Substitutions in a nanobody against a TY-Chap domain protein

The target is a TY-Chap central domain-containing protein from Bacteroidales.

Target sequence: MTRHEMVVSVLQSLGFKPQIDDEGDIFIRYQMKTFYVMGSSSDDEDYLVVVFPQMYEVNEGEETKVLAVCNKITREIKLAKVYIDQTLKNVSAGCEFYYNGEESLKTCLDKAIEILGMVRLTFIKTMRSFD

Starting nanobody, numbered sequentially along the chain: QVQLVESGGGLVQAGGSLRLSCGASGTKYPIHTMGWYRQASGKQRELVASITSDGITNYADSVKGRFTISRDNAKNTVYLQMNSLKPEDTAVYYCKATANKFDVNLDYWGQGTQVTVSS

Structure prediction before any mutation:
Amino acid sequence: MTRHEMVVSVLQSLGFKPQIDDEGDIFIRYQMKTFYVMGSSSDDEDYLVVVFPQMYEVNEGEETKVLAVCNKITREIKLAKVYIDQTLKNVSAGCEFYYNGEESLKTCLDKAIEILGMVRLTFIKTMRSFD
Amino acid sequence: QVQLVESGGGLVQAGGSLRLSCGASGTKYPIHTMGWYRQASGKQRELVASITSDGITNYADSVKGRFTISRDNAKNTVYLQMNSLKPEDTAVYYCKATANKFDVNLDYWGQGTQVTVSS
């Protein structure tokens, strides 16, 4: 069973409907959000990242505040990294892990999706605390 | 699907030259770094040369002055000109590309091409 097949199977067992994009990466819709499950084709086959792309649009003038909030959340929320993307226009979040077999993968995916499912609300609340 | 396809390997006598090519396809996301790694039988895979999309190069000490890496960004293709080849350059040469999708760097590897340098 390939990593790709195992991820699809595990996501289905967790109750998601995984889909595949043009690059071959797996994504799900969860709570009106899109999460991608991605990994390299390299020898690092037991590494994966779950990404919540473009969860917040950065407005002109708030770049420094957004960076401070991203830094704060990344320091404070286990396993989450929150960042302004390379366009400098959007905030994304990611949760990376290594796993060992299907049972471990299921635990890691479940936890990663749970963490990323709450991160946007935490980001918005933290942004308001800097007002 | 992202694919890297190497070509240009083969058998060559010591002192000879080969030119490797590797084309990347199957992604709309930018490929920031491309490069070549090699693995001799029984050894770990090692960097040979890498090049960024803005032309910044890095070479292993063992190949400096003999190998030249170059890149065609429009074709997502990397080249390795290997001159003054030595028997110790014998290895499987792997193309690597690092693409950025959603600001996550993902490494992709080719299947490898054999380079054999006879004495």

All structures and effects described here come from computation, and none has been measured in the laboratory.

1. We begin with P30S/D103G, which the calculation favors over the starting nanobody. Position 30 in CDR1 has no steady contact either way. In CDR3, D103 lies against target Y83, D85 and Q86, close to the like charge of D85. Glycine removes that charge and hydrogen-bonds to Q86 through its backbone. Relief of repulsion is a plausible reason, although the substitutions are not separated. This mutant becomes the template, the best design so far, on which we build.

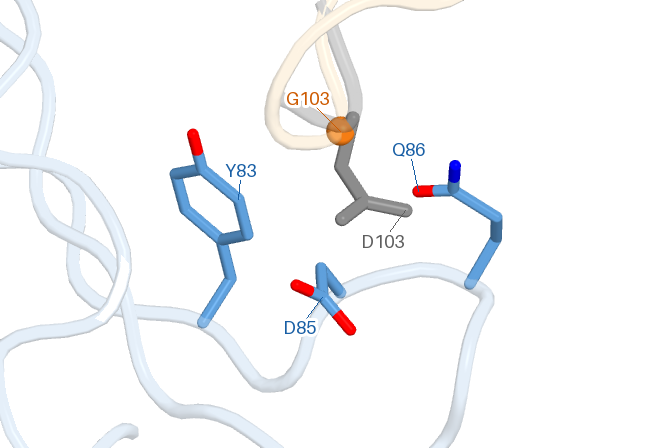
D103G beside target Y83, D85 and Q86, with the old side chain in gray, the new in orange and target residues in blue. Each close-up shows one of several predicted models, with close polar atoms joined by dashes; the description keeps to bonds found in a majority of the models.

2. Y29V/F102W is expected to reduce affinity. Valine gives up the contact of CDR1 residue Y29 with target E23, and binder K28 loses its backbone hydrogen bond there. In CDR3, tryptophan keeps the contacts of F102 with target Y36, M38 and P53 and adds Q54. The losses point toward CDR1, but either substitution could be responsible. The template stays.

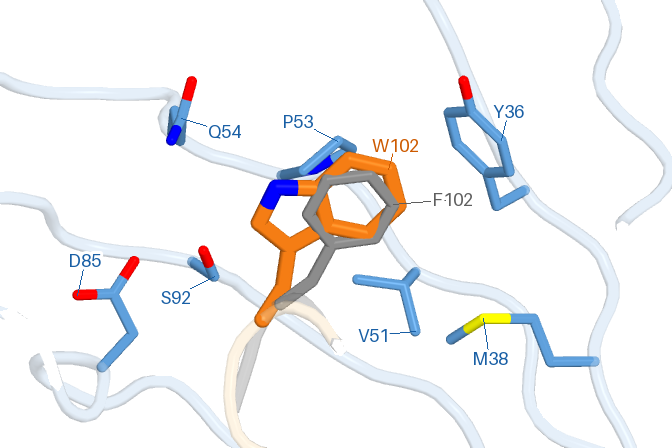
F102W among target Y36, M38, V51, P53 and Q54.

3. Y29R is expected to enhance affinity. Like tyrosine, arginine rests on target E23, but it also hydrogen-bonds to that residue's backbone and forms a salt bridge with target D25. A long, positive side chain appears to suit this acidic patch. Binder F102 shifts too, trading target M38 for V51 and Q54. We carry R29 forward.

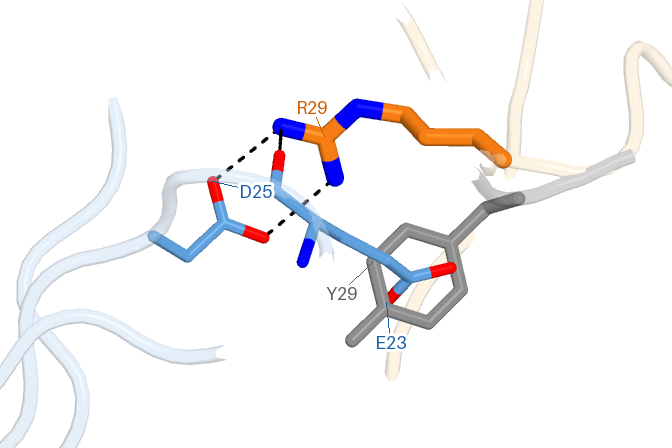
Y29R near target E23 and D25, with the old binder laid onto the new pose.

4. R29Y/F102Y is disfavored by the calculation and is dropped. Restoring tyrosine at 29 removes the salt bridge to target D25 and arginine's bond to the E23 backbone. Y102 still meets target Y36 and P53, but no longer V51 or Q54. Since the reversion undoes the previous gain, it could explain the result by itself.

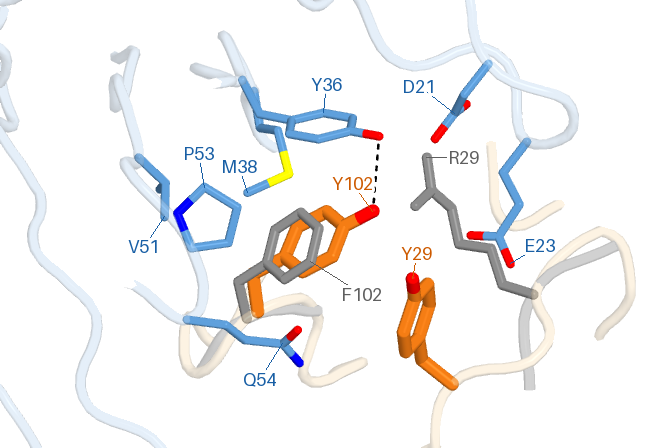
R29Y/F102Y with target D21, E23, Y36, V51, P53 and Q54.

5. D107E leaves predicted affinity about the same. Either acid at this CDR3 position touches target S41 and makes backbone-to-backbone hydrogen bonds with S40 and S42, which need no particular side chain. A salt bridge appears between framework R45 and target D43 without clear benefit, so the template keeps D107.

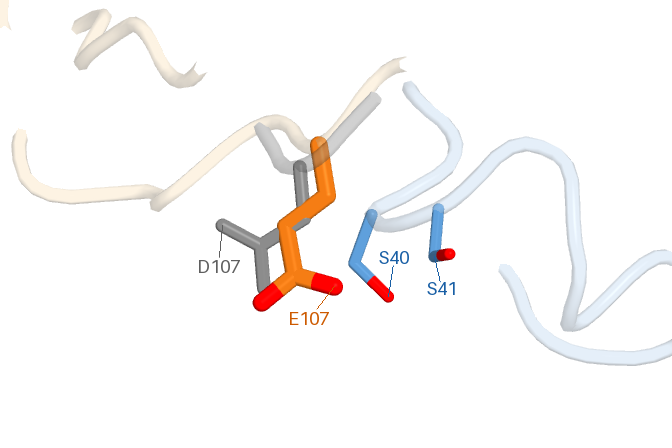
D107E beside target S40 and S41.

6. With D107N, the calculation shows little change. Asparagine removes the charge and retains a backbone bond to target S40, while the contacts with S41 and S42 lapse. Neither the charge nor those contacts seem essential, and the template is unchanged.

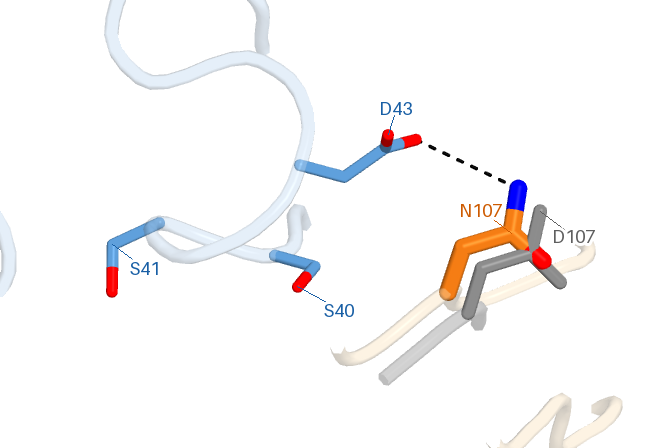
D107N beside target S40, S41 and D43.

7. F102Y/D107H comes out level with the template and is not adopted. Tyrosine preserves the ring contacts with target Y36, P53 and Q54, though not V51, and histidine keeps a backbone bond to target S40. The added hydroxyl seems tolerated, which supports R29Y as the cause of the decline in mutant 4.

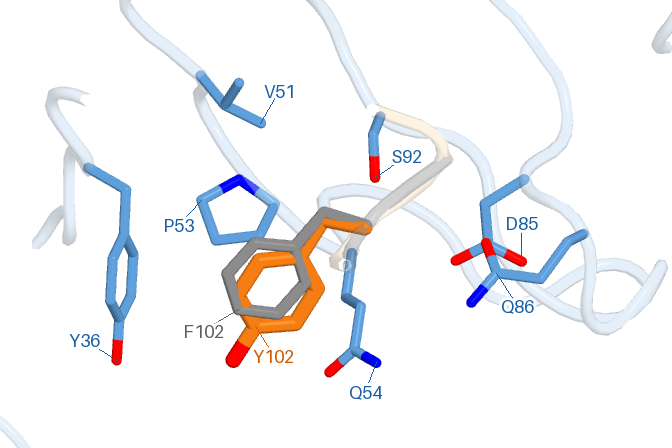
F102Y among target Y36, V51, P53 and Q54.

8. The calculation disfavors L106A/D107S, and we set it aside. In the template, CDR3 residue L106 only grazes target G39 and S40. Alanine sits against S40, and serine keeps the backbone bond there but loses S41 and S42. Binder R29 also loses its bond to the target E23 backbone. Given the tolerance at 107, removing leucine's hydrophobic bulk is the likelier cause.

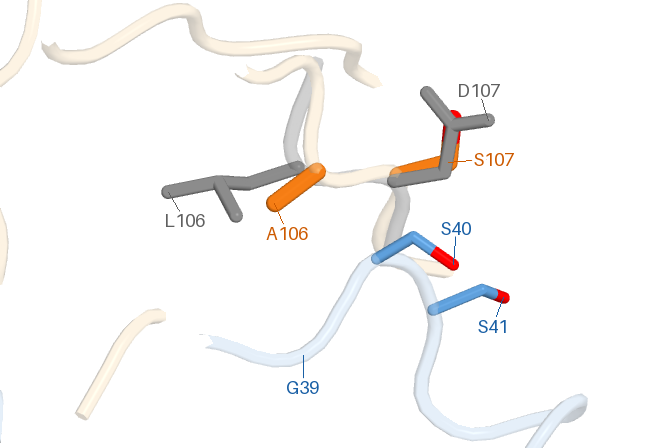
L106A/D107S along target G39, S40 and S41.

9. D107T is neither favored nor disfavored. The branched threonine gives up target S41 and S42 but holds the backbone bond to S40, much as asparagine does. We stay with the template.

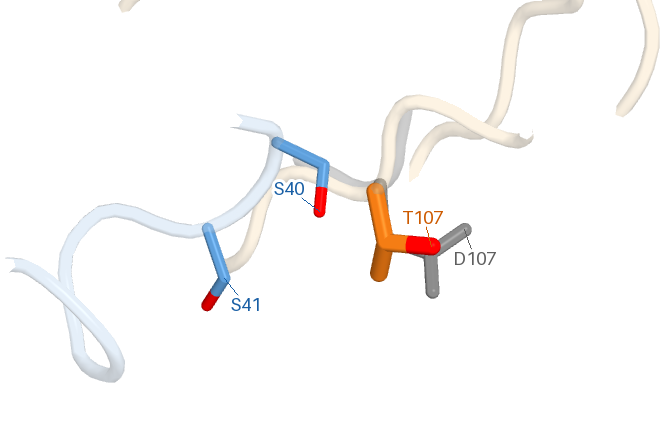
D107T beside target S40 and S41.

10. G103H/L106V is expected to reduce affinity sharply and is discarded. Histidine leans on target Y83, but glycine's backbone bond to Q86 is gone, and valine only brushes target M38 and G39. Farther away, binder R29 loses its hold on target E23 and D25. A bulky ring at 103 may displace the nanobody, though the shorter side chain at 106 may contribute.

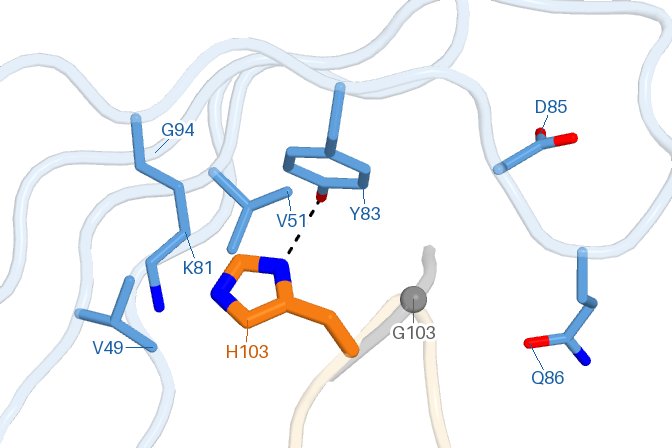
G103H with target V49, V51, Y83, D85 and Q86.

11. D107H alone has no clear effect on computed affinity, so the template stands. Histidine makes only glancing contact with target S40, S41 and D43, without aspartate's backbone bonds. Even these bonds appear dispensable here. Comparison with mutant 7 also suggests that F102Y is roughly neutral.

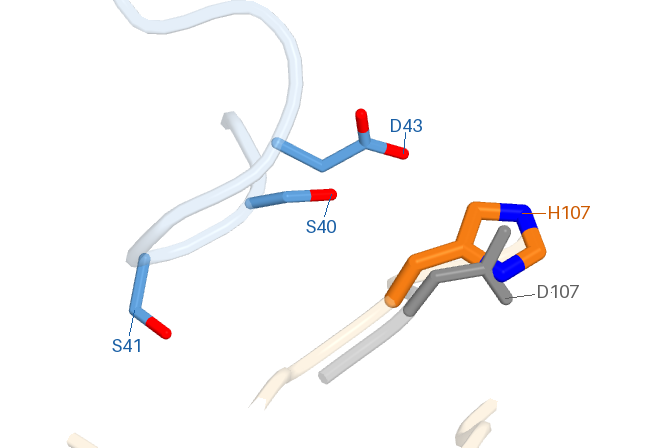
D107H beside target S40, S41 and D43.

12. F102H/L106R is disfavored by the calculation and goes no further. Histidine stays on target Y36 and P53 and trades V51 and Q54 for M38, putting a more polar ring on a largely hydrophobic surface. Unlike leucine, R106 bonds to the target G39 backbone and pairs with D25, while binder R29 switches its salt bridge from D25 to E23. The new bridge may merely replace an old one, but we cannot divide the loss between the substitutions.

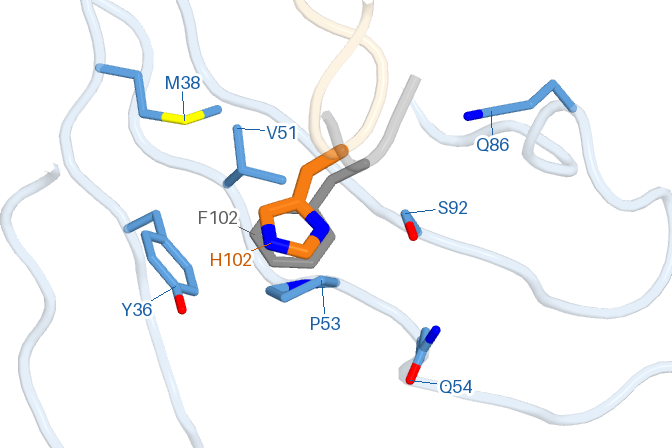
F102H among target Y36, M38, V51, P53 and Q54.

13. For K101R/L106M, we expect reduced affinity. In CDR3, K101 forms salt bridges with target D21, E23 and D25, whereas arginine bridges only D21 and D25. Methionine lies more fully along target M38, G39 and S40 than leucine, but binder F102 loses target V51 and Q54. Lysine's compact charged tip may fit the acidic cluster better, although it is not tested alone. Neither substitution is kept.

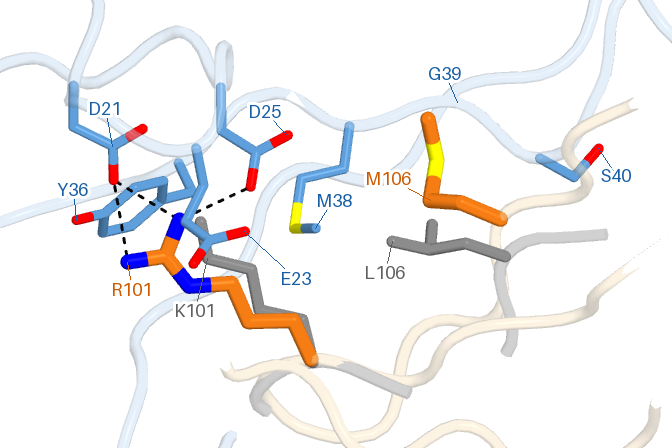
K101R/L106M with target D21, E23, D25, M38, G39 and S40.

14. K28S/G103S is disfavored relative to the template, which we retain. In CDR1, serine gives up lysine's close contact with target D22 and removes a positive charge near the acidic patch. S103 hydrogen-bonds to the target Q86 backbone in place of glycine's bond, while binder N100 no longer rests against Q86. Either substitution could carry the cost.

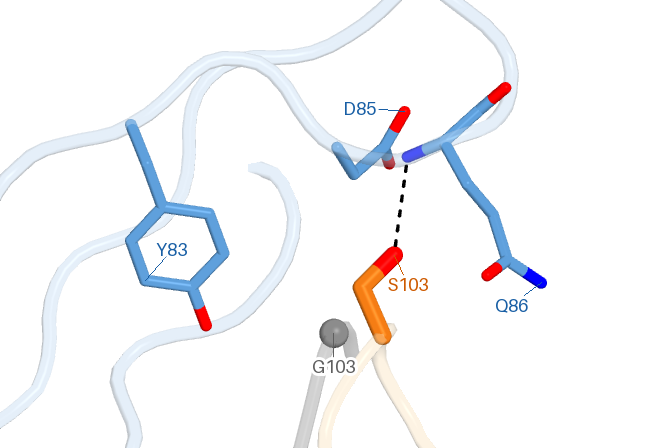
G103S beside target Y83, D85 and Q86.

15. F102V is strongly disfavored by the calculation and is rejected. Valine still reaches target Y36, V51 and P53, and gains M38, but loses Q54 and the backbone bond to Y83. Neighboring G103 loses its bond to target Q86 as well. This single substitution suggests that a broad ring both covers the hydrophobic surface and positions the loop backbone, as a small branched side chain cannot.

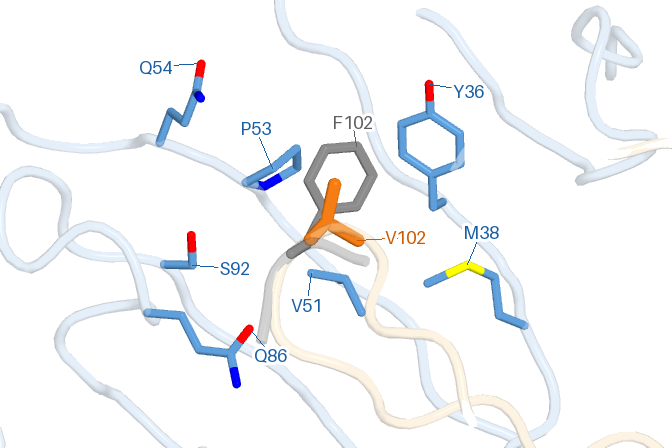
F102V among target Y36, M38, V51, P53 and Q54.

16. G103S/N105D is expected to reduce affinity, so the template remains. Serine adds contact with target Y83 and D85 and bonds to the Q86 backbone, but binder F102 loses target Q54, as it also does in mutant 14. Position 105 only skims target S40 before and after. A side chain at 103 may nudge the loop, and extra negative charge may be unwelcome on this acidic surface.

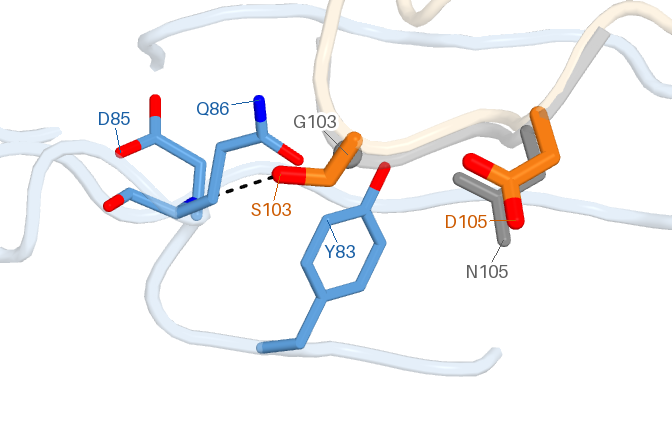
G103S/N105D with target Y83, D85 and Q86.

17. T98S/N100Y is favored by the calculation. Both positions lie in CDR3, where 98 has no steady target contact with either residue. Tyrosine at 100 loses asparagine's hydrogen bond to target Q86 but still lies against it. Binder V2 and T27 now engage target E23, while R29 loses its bridge to D25 and its bond to the E23 backbone. These mixed changes do not clearly explain the gain, and both substitutions enter the template.

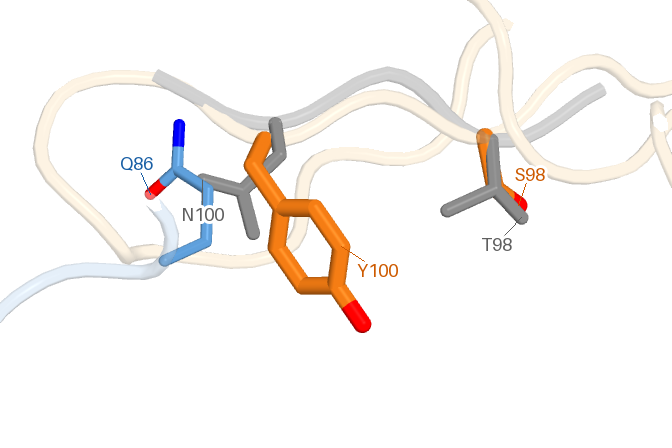
T98S/N100Y with target Q86.

18. K28F/L106I is expected to reduce affinity greatly and is not kept. K28 only grazes target E23, and phenylalanine finds no steady contact. L106, which in this template rests on target M38 and G39, gives way to an isoleucine that scarcely reaches M38. Hydrogen bonds from binder T27 to target E23 and from binder D107 to target S40 also disappear. Lost charge at 28, altered branching at 106, or both may be responsible.

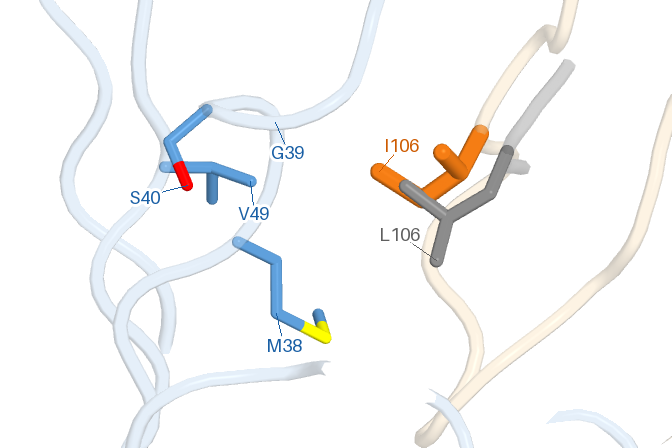
L106I near target M38, G39, S40 and V49.

The best design overall is mutant 17, carrying Y29R/P30S/T98S/N100Y/D103G. The calculation favors it strongly over the start, with moderate confidence in the predicted interface.

Final sequence: QVQLVESGGGLVQAGGSLRLSCGASGTKRSIHTMGWYRQASGKQRELVASITSDGITNYADSVKGRFTISRDNAKNTVYLQMNSLKPEDTAVYYCKASAYKFGVNLDYWGQGTQVTVSS

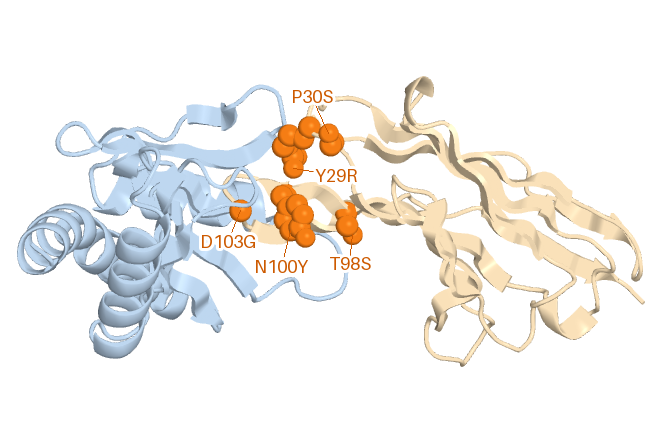
The final complex, with the target in pale blue, the binder in pale orange and side chains that differ from the start as orange spheres.

So what does this target want? The predictions favor positive charge facing its acidic D21, E23 and D25, supplied by lysine at binder position 101 and arginine at 29. They favor phenylalanine at 102 against target Y36, M38 and P53, with tyrosine tolerated. Beside target Q86 they prefer glycine at 103, and tyrosine at 100 when paired with serine at 98. Binder V104, never varied, and L106 provide hydrophobic contact with target M38, while position 107 works mainly through its backbone and accepts various polar residues.

The clearest predicted liability is valine in place of the ring at 102. On the weaker evidence of paired substitutions, the predictions also argue against tryptophan or histidine there, a side chain at 103, and replacing K28, K101 or L106.